Substitutions in a minibinder against bacterial ribosome-binding factor A

Target, ribosome-binding factor A: MAVKKRRQEKICAFLRNIISSFIKTRIDKRIIVTVMRVEITDDLEQAKIFVSVFPDEKEKNILKLLDDLKPELVYYIRKQIKSFLPDIFFEIDKSIKLERKIEEALKNNGHVAPATRDPAKLDK

Starting binder: NPPPPDITVPQLMTLIELLGEAERVRDRARRFADGMDQELARRHARLIRRLRAAIADGTQQLIDAA

A model of the two together, with the target as the first chain:
């Protein structure tokens, strides 16, 4: 269990770094594409790469482009490692949008400030 | 006189829906060992606590106004 968890962590960190490097040189610099996190299956056969794209309007275009660039990405990775490589799948990281929706909903309802306020002194 | 509620029933339902979504994100992220997934889980745990507080407050406001 601990050995498998550590190997997954190393593979995820590797993929984040190498995919970020690949993207930096191949995508229009006016578009910000960030690798947010990697989910890898327990058998290490599949990896989902979650990306954020700014501006939001470019999300579908970038996702399509990353899918089209996948063979080139695999070649780029293979130049650096000879070992096993999971199948790579790209997804848009929707967690950022969810966080924004939650923050807006909390702000609109006038709720007490988050935990960064002094919780020991509730003025009510 | 208690103040009128600041929240509507649809707004309260929205908070409840968002709580469920945040819980699912947190629970999924906790299954993975990577530091980025763990950070995602921590951020959503904080949002969950805030959502629960807002829901409790909003529910009480609607009860008090009824």

The site on the target combines a helical stretch from Lys5 to Arg16, a strand from Met36 to Ile40, and a helix running from Ser95 through Leu106. The 66-residue binder meets it with two helices and their connecting loop. All structures and effects on binding are computed estimates, not measurements.

1. Consider R28E, in the binder's first helix. It is predicted to hurt binding. Arg28 forms a salt bridge with target Glu39, whereas Glu28 makes no lasting contact, probably because the two acids repel. The bridge from binder Asp34 to target Arg16 also disappears.

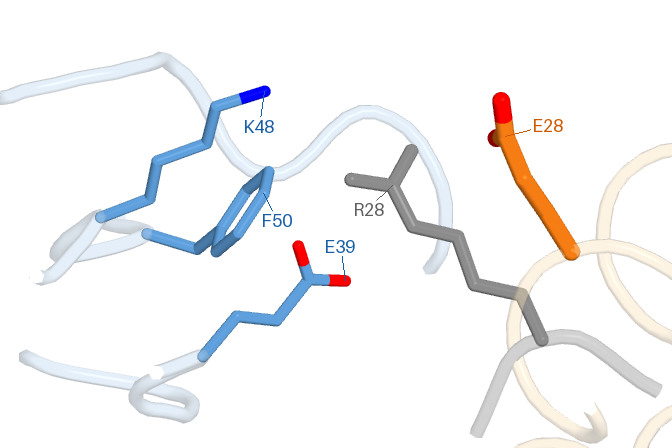
R28E beside target Glu39, Lys48 and Phe50, with the old side chain gray, the new one orange and target residues blue. Each close-up shows one of several predicted models, with close polar atoms joined by dashes; some don't hold up in repeat predictions, and the text doesn't count them.

2. Under A33V, predicted affinity rises. Like alanine, this loop valine rests against target Lys5 and Glu9, and its extra methyl groups may cover their aliphatic stems better. Binder Phe32 additionally reaches target Ile40, and binder Asp57 reaches His111. This variant becomes the best design so far.

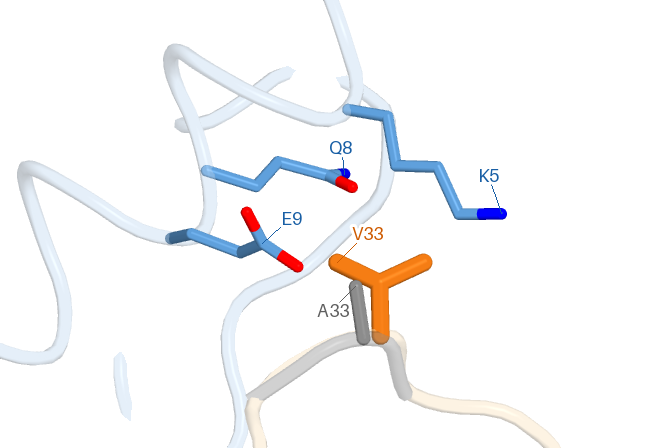
A33V with target Lys5, Gln8 and Glu9.

3. If the binder acquires A53P, the complex is expected to be less stable. Ala53 only grazes target His111, and proline loses that touch. Proline probably distorts the second helix, and distant contacts of the binder loop with target Ile40 and Cys12 are lost.

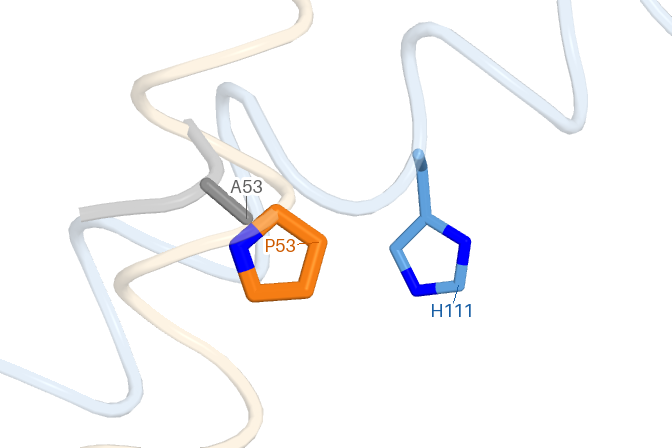
A53P near target His111.

4. In silico, the R50G variant's affinity falls below that of the best design so far. Arg50, in the second helix, pairs with target Glu103 and lies against Leu106. Glycine keeps only a faint contact with Leu106 and may also loosen the helix.

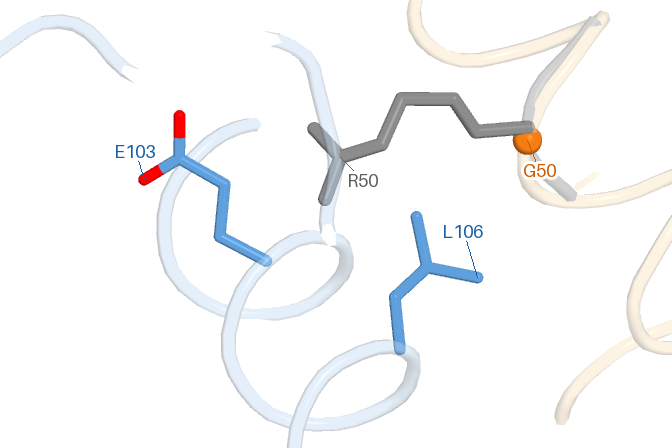
R50G with target Glu103 and Leu106.

5. Consider L18Y with A54H, one in each helix. The pair is predicted to weaken binding greatly. Tyr18 adds target Leu98 and Ala105 to leucine's partners, Lys101 and Ile102, while position 54 moves from target His111 to Leu106. However, binder Leu15 leaves Ala105 and the loop loses Ile40 and Cys12, suggesting that one or both rings disturb the fit.

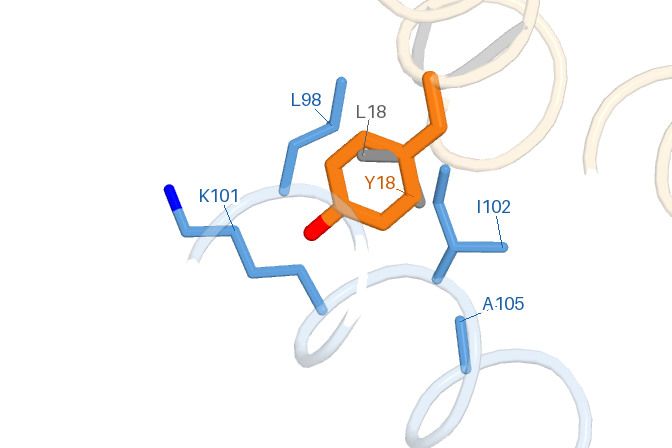
L18Y with target Leu98, Lys101, Ile102 and Ala105, the old binder superimposed on the new pose.

6. Under V33R and L47F, predicted affinity drops. Arg33 gives up target Glu9 and brings positive charge close to Lys5, a plausible cost. Phe47, in the second helix, retains target Glu99 and Ile102 and adds Glu103, while binder Phe32 loses Ile40. The substitutions' effects cannot be separated.

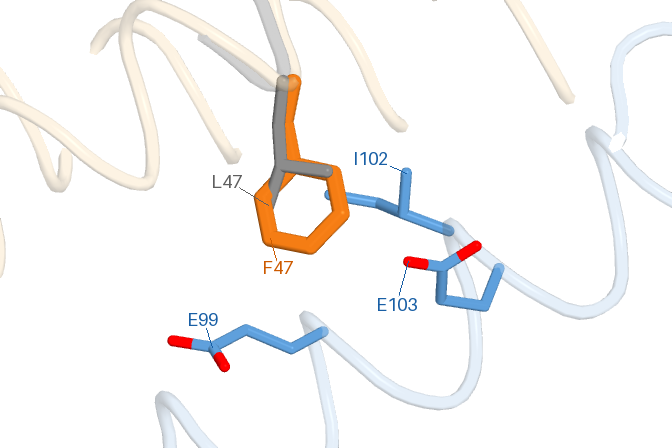
L47F with target Glu99, Ile102 and Glu103.

7. With R28H and L51F, the complex is expected to be far less stable. Previously, Arg28 bridges to target Glu39 and Leu51 nestles against Ile102 and Leu106. The variant has no reliable modelled placement, so a lost charge pair and crowding by phenylalanine remain conjectures.

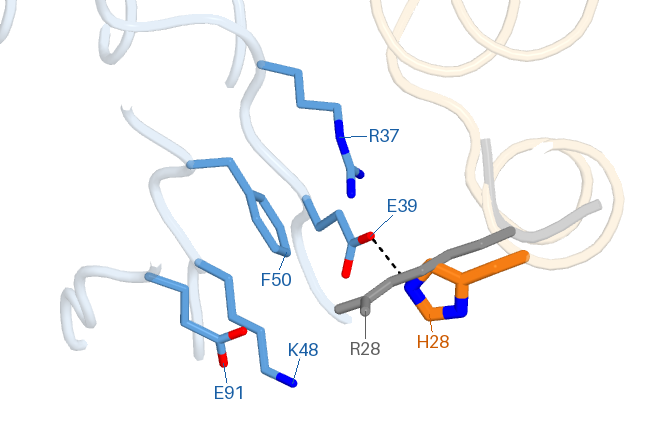
R28H with target Arg37, Glu39, Lys48 and Phe50.

8. The R30P variant's computed affinity declines sharply. Neither residue at position 30 holds a contact with the target, but proline probably disrupts the end of the first helix. The binder shifts, and Arg28 loses target Glu39. New contacts of binder Leu40 with target Met36 and binder Leu47 with Glu103 apparently do not compensate.

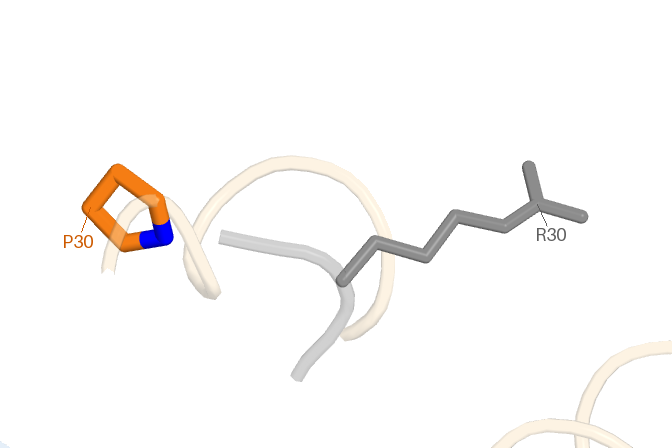
R30P, with the old binder superimposed on the new pose and no target residue near enough to show.

9. Consider L18T with L51K. Together they are predicted to harm binding severely. Both leucines touch target Ile102, with Leu18 also meeting Lys101 and Leu51 meeting Leu106. A small polar residue and a charged one presumably suit this hydrophobic patch poorly, although the variant's position is too uncertain to assign contacts.

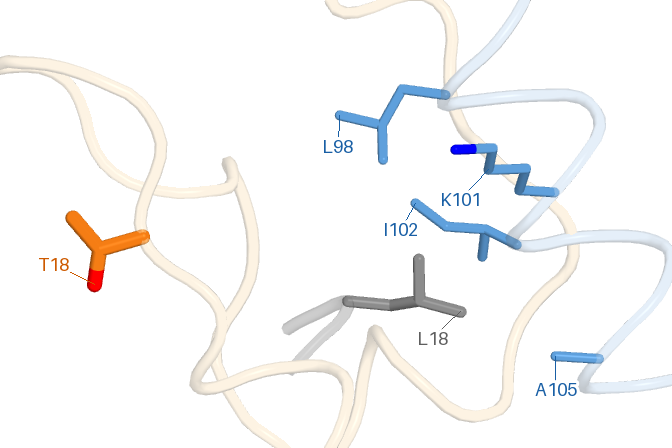
L18T with target Leu98, Lys101, Ile102 and Ala105, the variant superimposed on the earlier pose.

10. Under Q38K, predicted affinity moves downward. Gln38, early in the second helix, has no persistent target partner. Lysine places a positive charge near target Lys5, which probably repels it, and binder Asp57 loses His111.

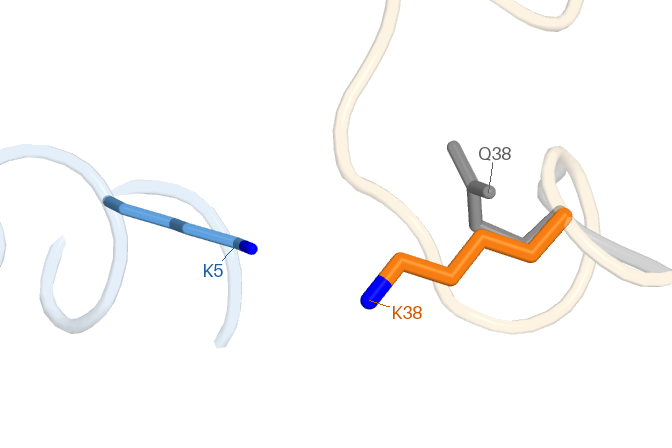
Q38K near target Lys5.

11. If the binder acquires F32V, the complex is expected to be much less stable. Phe32 extends from the loop to Glu39 and Ile40 on the target strand. Valine may be too short to fill that space, though no dependable pose is available to show this.

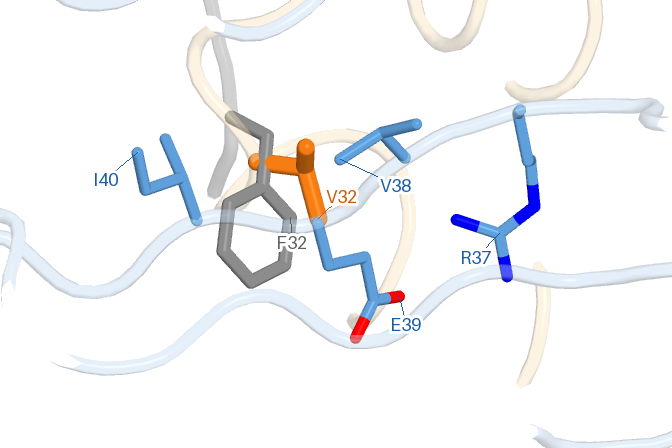
F32V with target Arg37, Val38, Glu39 and Ile40, the variant superimposed on the earlier pose.

12. In silico, D37N with H44F improves affinity over the best design so far. Both lie in the second helix. Asp37 forms a salt bridge with target Arg37; Asn37 instead rests against that arginine and hydrogen-bonds to it and to the Val38 backbone, which suits an amide that can both donate and accept. His44 contacts target Glu99, whereas the more hydrophobic Phe44 also covers Ser95 and Leu98. Binder Met36 gains target Arg37 and binder Leu40 gains Ser95, while Asp57 releases His111. Neither substitution is tested alone, and both are carried forward.

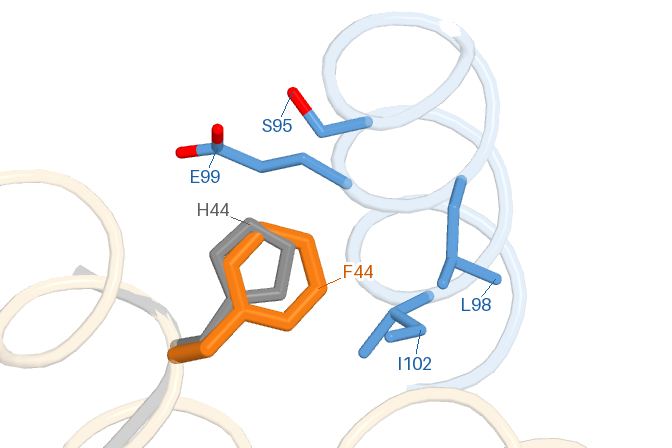
H44F with target Ser95, Leu98, Glu99 and Ile102.

13. Consider R28H with D34F. The combination is predicted to impair binding greatly. His28 merely brushes target Glu39, without arginine's salt bridge. In the loop, Phe34 keeps target Cys12 but forfeits aspartate's bridge to Arg16 and hydrogen bond to the Val38 backbone. Binder Phe32 and Val33 also lose contacts, suggesting that the loop depends on one or both polar anchors.

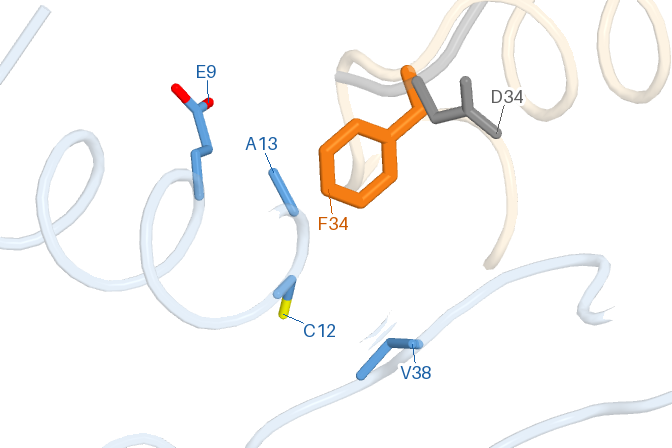
D34F with target Glu9, Cys12, Ala13 and Val38, the old binder superimposed on the new pose.

14. Under D34I and A54F, predicted affinity falls steeply. Ile34 touches target Glu9 and Cys12 but cannot reproduce aspartate's polar bonds. Phe54 lies against target Leu106, Asn109 and Gly110, where alanine only skims Leu106 and Val112. Binder Val33 loses Gln8 and Glu9, and Leu15 loses Ala105. The added nonpolar contact seems not to offset these losses.

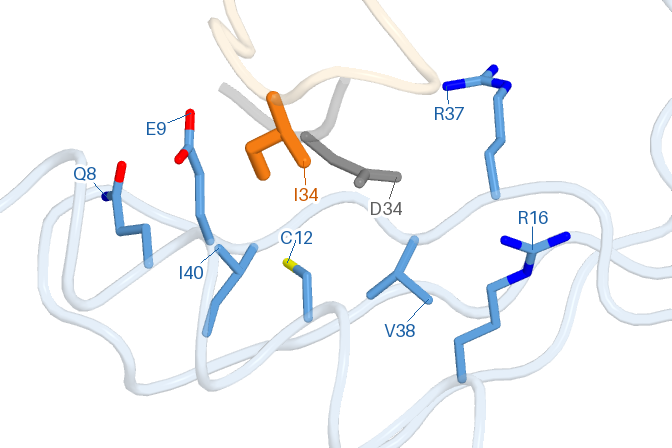
D34I with target Glu9, Cys12, Arg16 and Val38.

15. With N37H and F44I, the complex is expected to be far less stable. His37 still hydrogen-bonds to target Arg37 and reaches Glu39, but loses the Val38 backbone bond. Ile44 keeps target Glu99 without Ser95 or Leu98, and the binder loop loses Ile40 and Gln8. The missing backbone bond may matter, as may β-branched isoleucine's poorer fit in a helix.

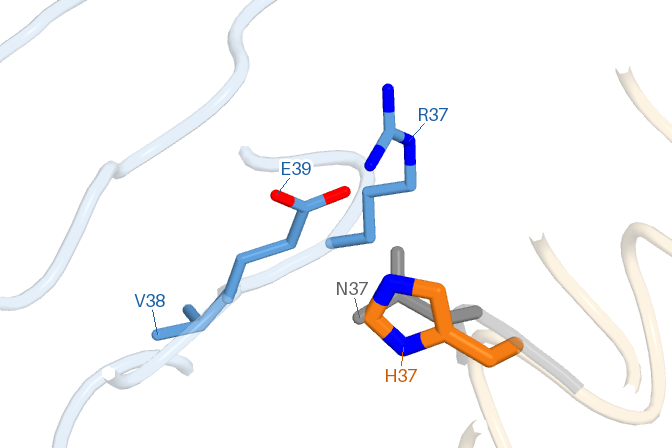
N37H with target Arg37, Val38 and Glu39.

16. Computed affinity with A54L and D57T is about level with the best design so far. In the second helix, Leu54 makes fuller contact than alanine, meeting target Leu106 and Asn109. Thr57 grazes Ala113 and Pro114, where aspartate has no steady partner. Binder Leu15 loses Ala105, so gains and losses may cancel. The pair is not retained.

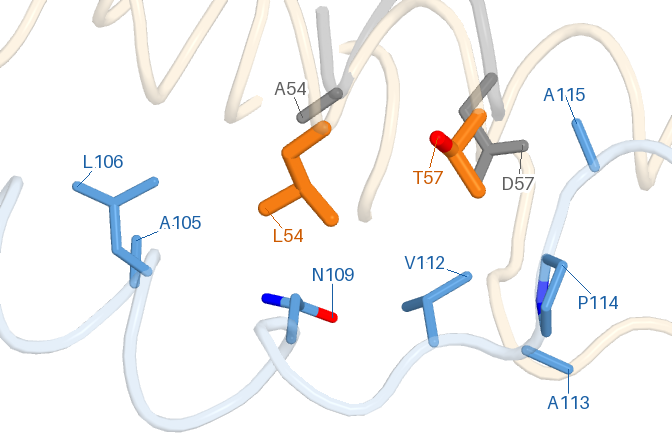
A54L and D57T with target Leu106, Asn109, Ala113 and Pro114.

17. Consider F44L. It is predicted to leave binding roughly unchanged. Leucine gives up target Ser95 and Leu98 and only brushes Glu99, while binder Val25 picks up Leu98. The ring's wider contacts therefore appear dispensable, and the gain in trial 12 may owe more to Asn37, although this is unproven. Phe44 stays.

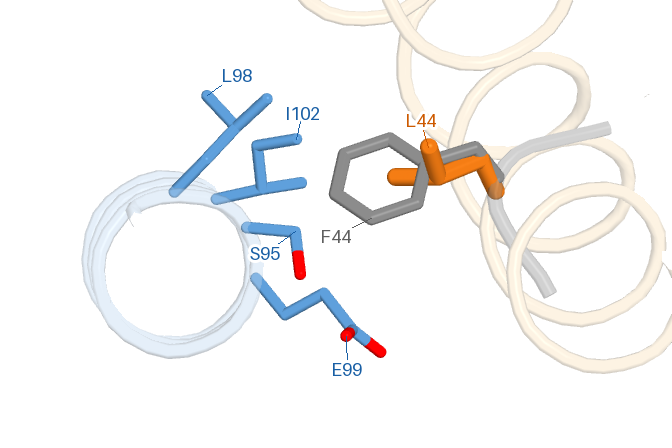
F44L with target Ser95, Leu98, Glu99 and Ile102.

The best design overall is that of trial 12, carrying A33V, D37N and H44F. Its interface is modelled with confidence, and it is predicted to bind far better than the starting binder.

Final binder: NPPPPDITVPQLMTLIELLGEAERVRDRARRFVDGMNQELARRFARLIRRLRAAIADGTQQLIDAA

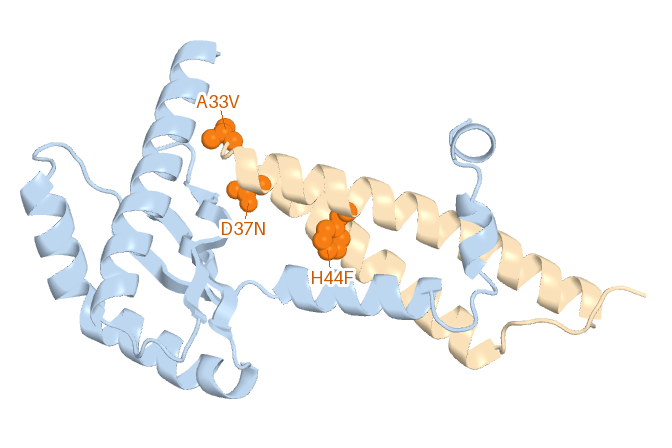
The final complex, with the target pale blue, the binder pale orange and side chains that differ from the start as orange spheres.

The predictions favor a binder that holds the target strand and the neighboring Lys5–Arg16 stretch with a large aromatic residue at position 32, facing Ile40, and a modest hydrophobic one at 33. They favor arginines at 28 and 50, opposite target Glu39 and Glu103. Aspartate at 34 and asparagine at 37 appear to suit target Arg16, Arg37 and the Val38 backbone, though this evidence comes from paired substitutions. So does the support for leucines at 18, 47 and 51 around target Ile102. Position 44 accepts phenylalanine or leucine.

The predictions disfavor proline within the helices, even away from the interface, positive charge near target Lys5, and negative charge facing Glu39. Variants with rings at 18, 47, 51 or 54 also fare worse, always alongside another substitution. Extra contact alone is a poor guide, and the favored designs preserve the loop's fit and the polar bonds around it.